Fitting a minibinder to an ImmA/IrrE family metallo-endopeptidase

A protein surface built from beta strands and their connecting loops poses a mixed chemical problem. Greasy side chains favor being covered, but the charges and backbone groups among them need new partners if they are to give up water. The site considered here, on an ImmA/IrrE family metallo-endopeptidase from Lacticaseibacillus, has all of these features. Every structure and binding effect described below is a computational prediction, and none is a laboratory measurement.

The target sequence is: MIDPKDDVPRTAQEWAFFMKFRYGTADPWKLVEILDIDLMWSNALGKDKLGRTGFLPDDKPFIILSSAIRDSPLRTRVLAHELGHAVMQNGVAAYYRTADHGYSKSEQQAESFCLTLLTELYNEETGHLPETIGDLQTMYGI

The starting binder, 69 residues long, is: NEIIKVLRIGRAVALESPDFEEGLEEAKAILLEFLQNQGVKDKAKYIKALERMAAAGPDKPIKDEDIFN

In silico complex, binder last:
């Protein structure tokens, strides 16, 4: 169990590094399974919505991905973004972030988590860090 | 039970949406899609259950044994 005073990540970047440090991978597909996050696919998300994160009453996160991106390189990018919401907005993390002024900050943090995590994943998959943001754009559709 | 899980996910979608009625319609669409993929014939039973679960509000989750009562 995480002691509130010990090694709790505070920034989105710290959360992304924590995922790799604690669980051995930056791959959001593996992390969803490791963290036992419910993942489902649906064509019924809103027209402009590619992913959604929510929480069950016991603070268990779930992620819904649009079936439209099932075969797109965006699927990993969208999952990484939603995973950011799932890990940073759970009960403990949400408590610490409530003082940081709401939804707009939350989306910025999910994007920062996503970018950081995919940078680490790129390194994990290719054996080297990306040289430019263009490398991430090519591989994950950022 | 997977259907009960999807009902509870649908409730969360509805209650967490900025517009409850739009969120409930999205939740119903997700549930209907899932029920179709499962081959469920009596979809109306589950839609009614979802409506009831969402209308009860965030502080009164319905227990598994009471979902269809």

The binder's first helix lies against the target's strands, with Lys5 forming a salt bridge to target Asp38, Ile9 resting on target Met40 and Phe62, and Ala12 also on Phe62. Binder Val13 and Glu16 hydrogen-bond to target Arg52 and the backbone of target Phe55, respectively. From the second helix, Ile30 covers target Met40 and Ala44, while Glu33 hydrogen-bonds to target Ser42 and Asn43. Each variant carries one or more swaps in the binder and is compared with the parent sequence, meaning the best design up to that point.

If glycine 10 to leucine is tested, it should come out ahead of the parent sequence in predicted binding. Glycine, in the first helix, makes no lasting contact, and leucine only grazes target Ile64. Nearby, however, binder Val6 now meets target Met40, binder Ile9 meets target Asp38, and binder Ile30 meets target Ser42. Leucine favors a helix much more than glycine does, so it may help by steadying its neighbors. This variant becomes the parent sequence.

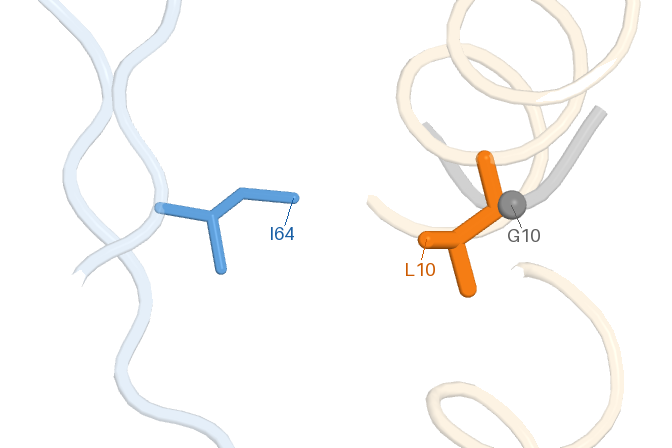
Glycine 10 to leucine beside target Ile64, with the old side chain in gray, the new one in orange and target residues in blue. These views use one predicted model apiece and draw its polar contacts as dashes; the text goes by what most predictions agree on, which may be fewer bonds.

Should isoleucine 30 to tyrosine be made, recognition of the target is predicted to deteriorate sharply. Isoleucine sits against target Ser42 and Ala44, whereas the tyrosine variant cannot be placed on the target with confidence. The large ring may not fit there, but no reliable contacts exist to confirm this.

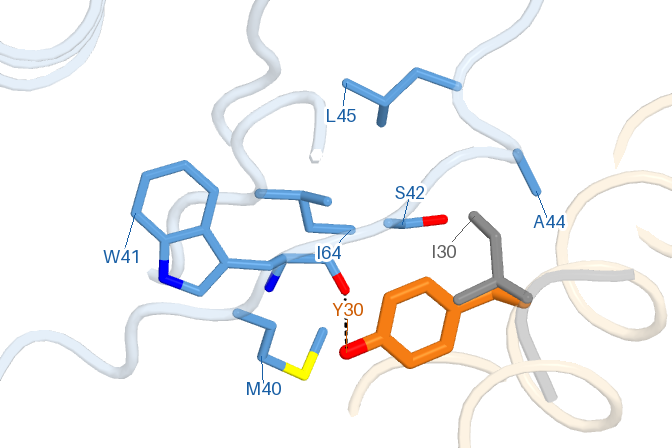
Isoleucine 30 to tyrosine, with target Met40, Ser42, Ala44 and Leu45.

Serine 17 to tyrosine weakens predicted binding. This loop serine, just past the first helix, brushes target Arg52, and tyrosine adds only a faint touch on target Lys49. Meanwhile the hydrogen bonds from binder Val13 to target Arg52 and from binder Glu16 to the target's Phe55 backbone disappear, which looks like a poor trade.

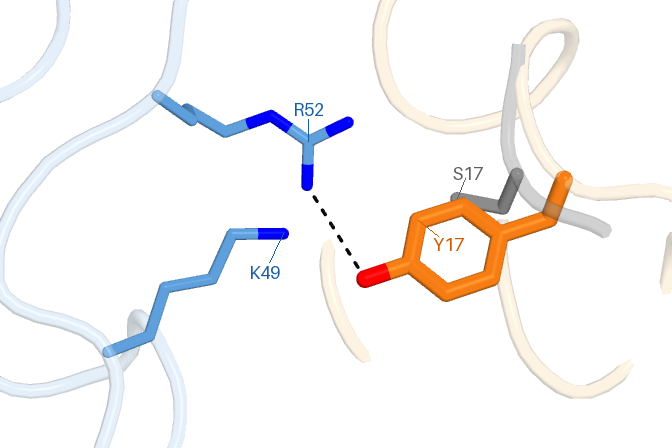
Serine 17 to tyrosine, with target Lys49 and Arg52.

The binder with serine 17 to valine is expected to underperform the parent sequence. Valine skims target Arg52 as serine does, yet the same hydrogen bonds from binder Val13 and Glu16 are lost. Since quite different side chains do the same damage, the small, polar serine probably helps the end of the helix sit properly.

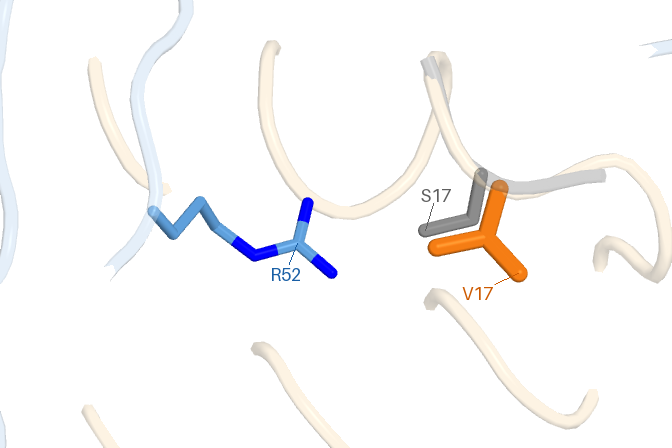
Serine 17 to valine, with target Arg52.

Following alanine 12 to tryptophan, modelled binding is greatly reduced. Alanine, in the first helix, rests on target Phe62. Tryptophan keeps that contact, reaches target Thr53 and Gly54, and hydrogen-bonds to the target's Phe55 backbone. These additions do not explain the loss. One possibility is that so large a ring strains a spot where the helix lies close to the strands.

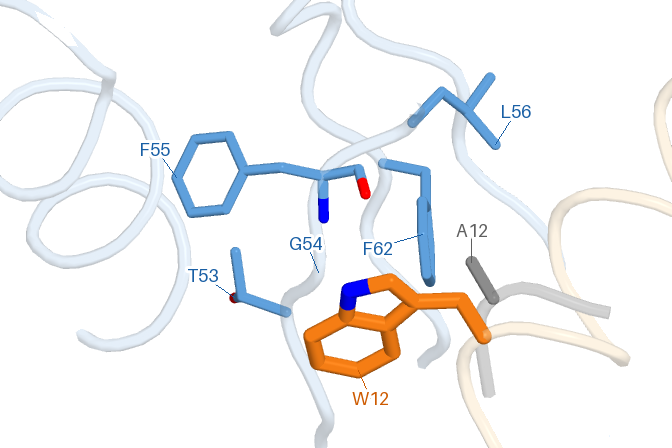
Alanine 12 to tryptophan, with target Thr53, Gly54, Phe55 and Phe62.

If leucine 15 to glutamate, proline 18 to leucine and glutamate 33 to methionine are tested together, predicted binding should fall far behind that of the parent sequence. The model finds no dependable placement. Binder Leu15 and Pro18 have no regular target partners, while Glu33 hydrogen-bonds to target Ser42 and Asn43 in a way methionine cannot copy. That makes position 33 a reasonable suspect, though the swaps cannot be separated.

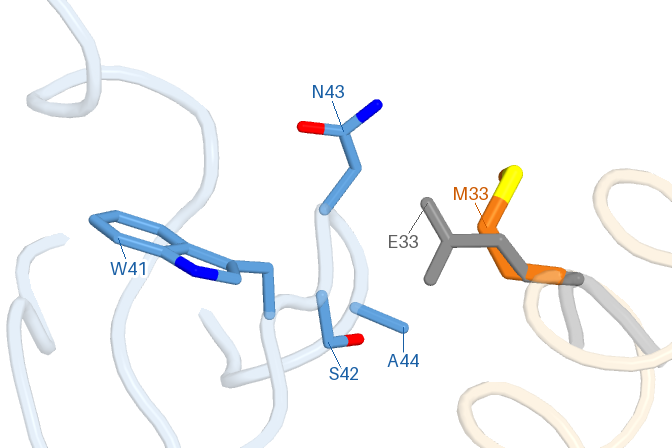
Glutamate 33 to methionine, with target Trp41, Ser42, Asn43 and Ala44.

Should proline 18 to arginine be made, computed recognition will continue essentially unaltered. The loop proline has no persistent contact, and arginine just reaches target Tyr103. Such a glancing touch presumably adds little, and the parent sequence keeps its proline.

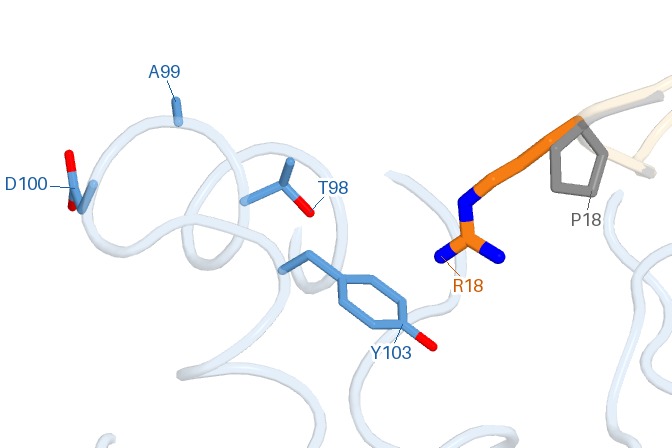
Proline 18 to arginine, with target Thr98, Asp100 and Tyr103.

Combining arginine 8 to glutamate, valine 13 to isoleucine and isoleucine 30 to methionine greatly weakens predicted binding. Binder position 8 still grazes target Leu56, Ile13 adds target Ile64 but loses the backbone hydrogen bond to target Arg52, and Met30 trades target Ser42 for Leu45. Binder Val6 and Ile9 both leave target Met40, and Ile9 also leaves target Asp38. The first helix seems to be seated less well, but no single swap can be blamed.

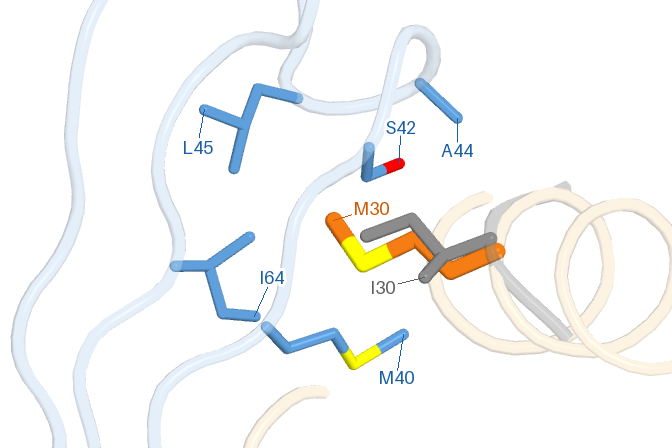
Isoleucine 30 to methionine, with target Met40, Ser42, Ala44 and Leu45.

The binder with leucine 15 to lysine is predicted to underperform the parent sequence. Neither side chain at this first-helix position holds a contact with the target, yet binder Ile9 loses touch with target Asp38. The effect appears indirect, perhaps because leucine supports the binder's own fold.

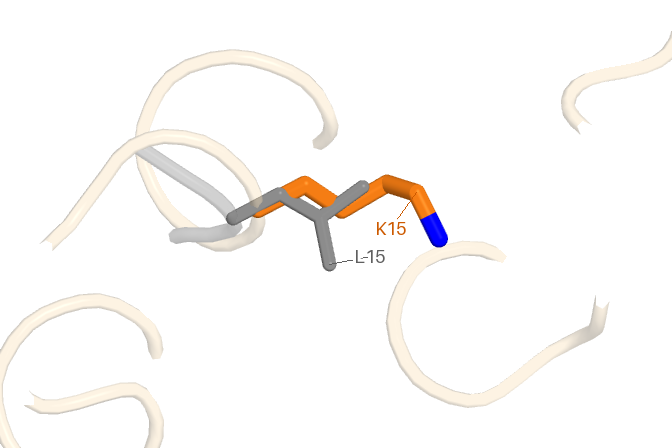
Leucine 15 to lysine, with no target residue close enough to be drawn.

Following isoleucine 9 to valine, computed binding drops steeply. Isoleucine spans target Asp38, Met40 and Phe62, while valine retains only Phe62, and binder Val6 loses target Met40 too. Valine is just one carbon smaller, which suggests that this patch depends on a closely fitted hydrophobic side chain.

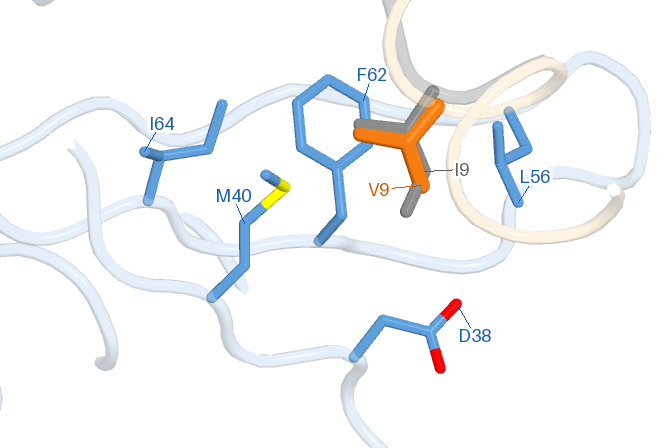
Isoleucine 9 to valine, with target Asp38, Met40 and Phe62.

If lysine 5 to tyrosine, serine 17 to tyrosine and glutamate 26 to threonine are tested together, they should trail the parent sequence in predicted binding. Binder Tyr5 replaces the salt bridge to target Asp38 with hydrogen bonds to target Asp38 and Lys60, and touches target Leu56. In the parent sequence, Glu26 of the second helix pairs with target Arg52 and bonds to the target's Gly46 backbone, whereas threonine merely brushes target Ala44.

Binder Tyr17 hydrogen-bonds to target Arg52 here, but the bonds from binder Val13 and Glu16 vanish again, as does the contact of binder Ile9 with target Asp38. Because tyrosine 17 is unfavorable alone, the cost of losing the salt bridges remains uncertain.

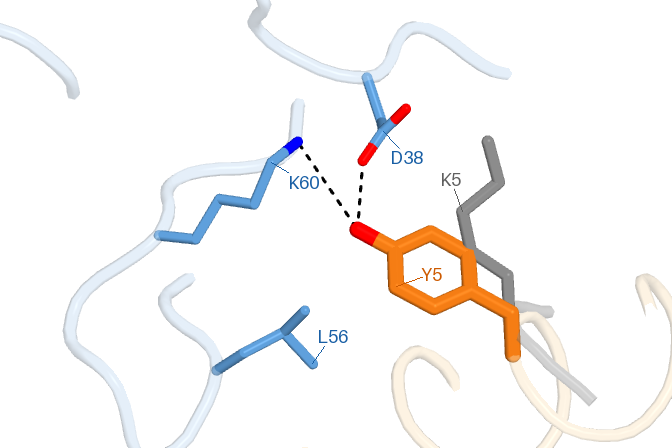
Lysine 5 to tyrosine, with target Asp38, Leu56 and Lys60.

Should isoleucine 9 to leucine, isoleucine 30 to methionine and glutamate 33 to tryptophan be made together, predicted recognition will deteriorate severely. No trustworthy bound arrangement emerges. The swaps alter the residues covering target Met40, Phe62 and Ala44 and remove the carboxylate that bonds to target Ser42 and Asn43, so any of them could be responsible.

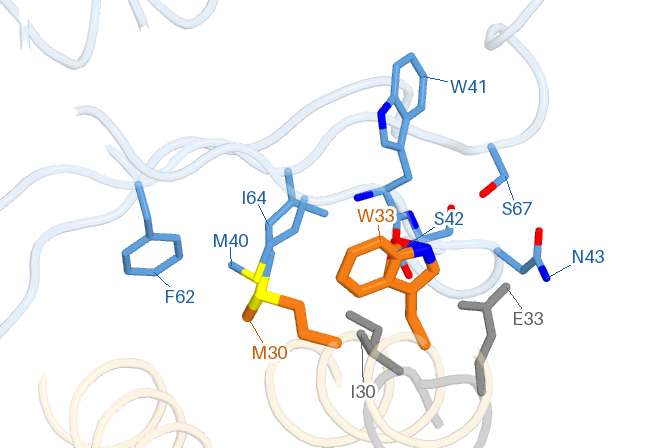
Glutamate 33 to tryptophan and isoleucine 30 to methionine, with target Met40, Ser42, Asn43 and Phe62.

Proline 18 to lysine has no clear effect on predicted binding. Neither residue engages the target consistently. Together with the arginine variant, this suggests that the position lies at the margin and tolerates a long, positive side chain. Proline stays.

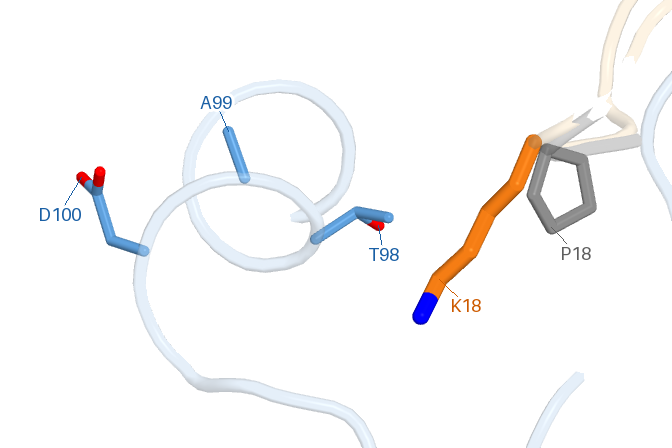
Proline 18 to lysine, with target Thr98, Ala99 and Asp100.

The binder with arginine 8 to valine is expected to bind less well than the parent sequence. Both residues lightly touch target Leu56, so the contacts offer no explanation. Valine branches close to the backbone and may suit this exposed stretch of the first helix poorly.

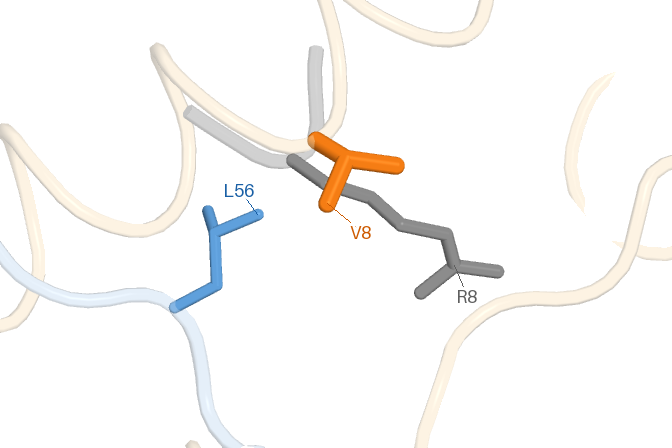
Arginine 8 to valine, with target Leu56.

Following leucine 10 to isoleucine, glutamate 16 to leucine and isoleucine 30 to valine, modelled binding is much reduced. The binder's position on the target becomes uncertain. Leucine cannot reproduce the side-chain hydrogen bond from binder Glu16 to the target's Phe55 backbone, valine offers less bulk against target Ser42 and Ala44, and isoleucine reshapes the side chain near target Ile64. Their individual effects are unresolved.

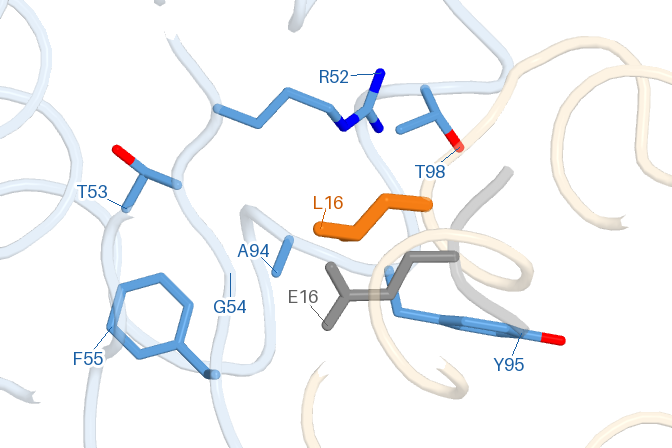
Glutamate 16 to leucine, with target Arg52, Gly54 and Phe55.

If isoleucine 9 to tyrosine is tested, it should come out behind the parent sequence in predicted binding. Tyrosine keeps target Asp38 and Phe62, adds a hydrogen bond to Asp38 and reaches target Leu56, while binder Ser17 gains a bond to target Arg52. Yet tyrosine, like valine, gives up target Met40. Covering that methionine may matter more than the added polar contacts.

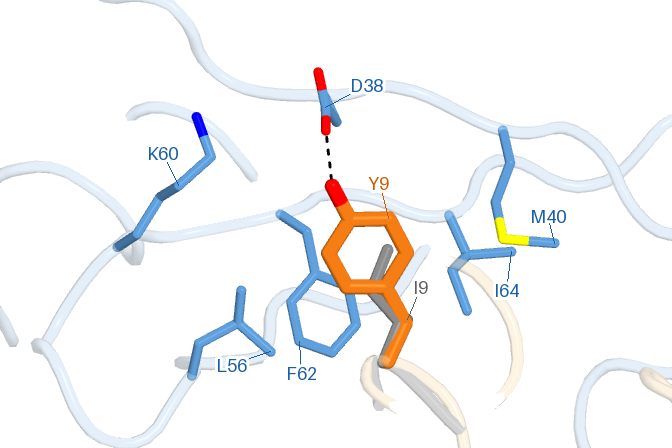
Isoleucine 9 to tyrosine, with target Asp38, Met40, Leu56 and Phe62.

Should valine 13 to tyrosine be made, recognition of the target is predicted to improve. Valine lies against target Arg52 and Phe62. Tyrosine keeps the Arg52 contact and its backbone hydrogen bond, and reaches target Leu45 and Ile64 in place of Phe62. Binder Glu26 now leans on target Gly46 without bonding to it. The ring plausibly fills hydrophobic space beyond valine's reach, and this variant becomes the parent sequence.

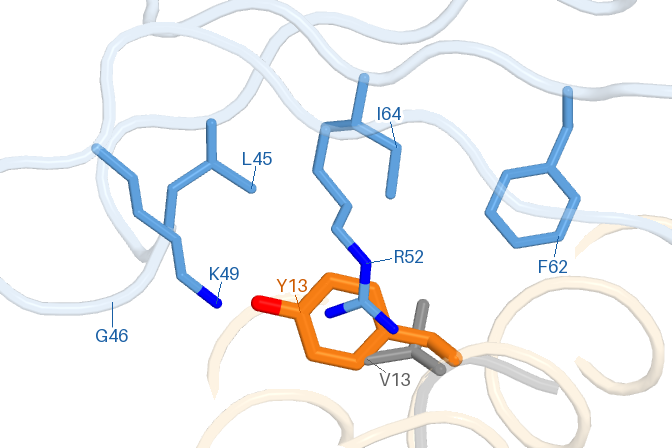
Valine 13 to tyrosine, with target Leu45, Arg52, Phe62 and Ile64.

Combining arginine 8 to asparagine, glutamate 16 to glutamine and glycine 39 to lysine improves predicted binding. Binder Asn8 grazes target Leu56 as arginine does, and loop position 39 stays clear of the target. Binder Gln16 no longer rests against target Gly54 and Phe55, but keeps the bond to the Phe55 backbone and adds a backbone hydrogen bond with target Arg52. Binder Ser17 also bonds to that arginine. An amide can both donate and accept hydrogen bonds, which may suit this strand, although the gain belongs to the swaps as a group. All three are kept.

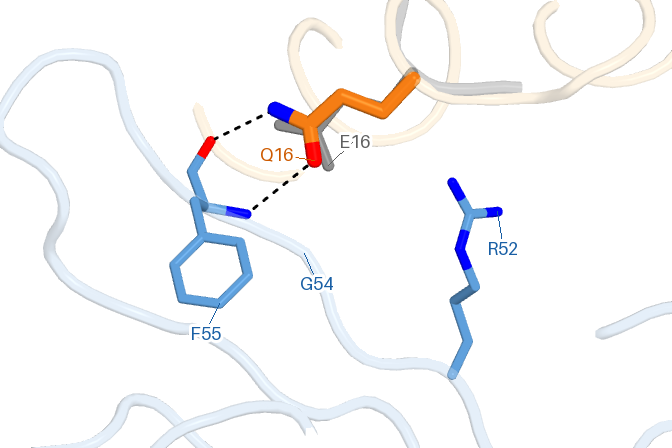
Glutamate 16 to glutamine, with target Arg52, Gly54 and Phe55.

This last variant is the best overall, with a confidently modelled interface and predicted binding far better than the starting design's. It carries Asn8, Leu10, Tyr13, Gln16 and Lys39, and its Tyr13 touches target Phe62 as well as Leu45, Arg52 and Ile64.

Its sequence is: NEIIKVLNILRAYALQSPDFEEGLEEAKAILLEFLQNQKVKDKAKYIKALERMAAAGPDKPIKDEDIFN

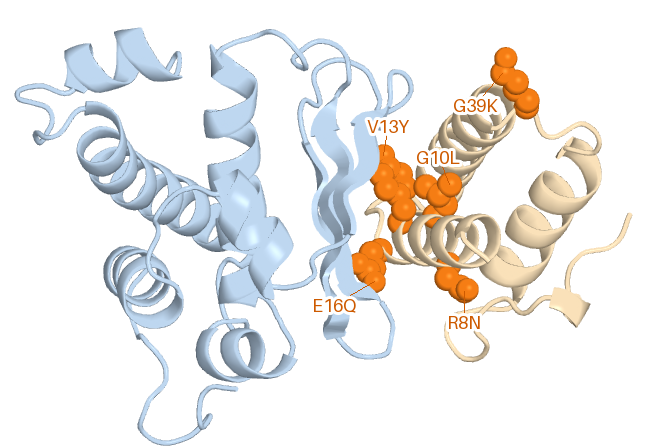
The whole final complex, with the target in pale blue, the binder in pale orange and side chains that differ from the start as orange spheres.

For this target, the predictions favor closely fitted hydrophobic side chains bordered by hydrogen bonds. On the binder's first helix, that means isoleucine at 9, with Val6 alongside, to cover target Met40; a small alanine at 12 over target Phe62; leucine in preference to glycine at 10; and an aromatic tyrosine at 13 reaching target Leu45 and Ile64. On the second helix, they favor isoleucine at 30 against target Ser42, Ala44 and Leu45.

Around this center, the favored binder has a small serine at 17 by target Arg52, glutamine at 16 for the target's Phe55 backbone, lysine at 5 opposite target Asp38, and glutamate at 33 for target Ser42 and Asn43, although positions 5, 16 and 33 are never changed alone. Binder position 18 tolerates arginine or lysine. The predictions argue against large rings at binder positions 9, 12, 17 and 30, valine at 8, 9 or 17, and lysine at 15, and they give little reason to seek new contacts at the expense of those with target Met40, Arg52 and Phe55.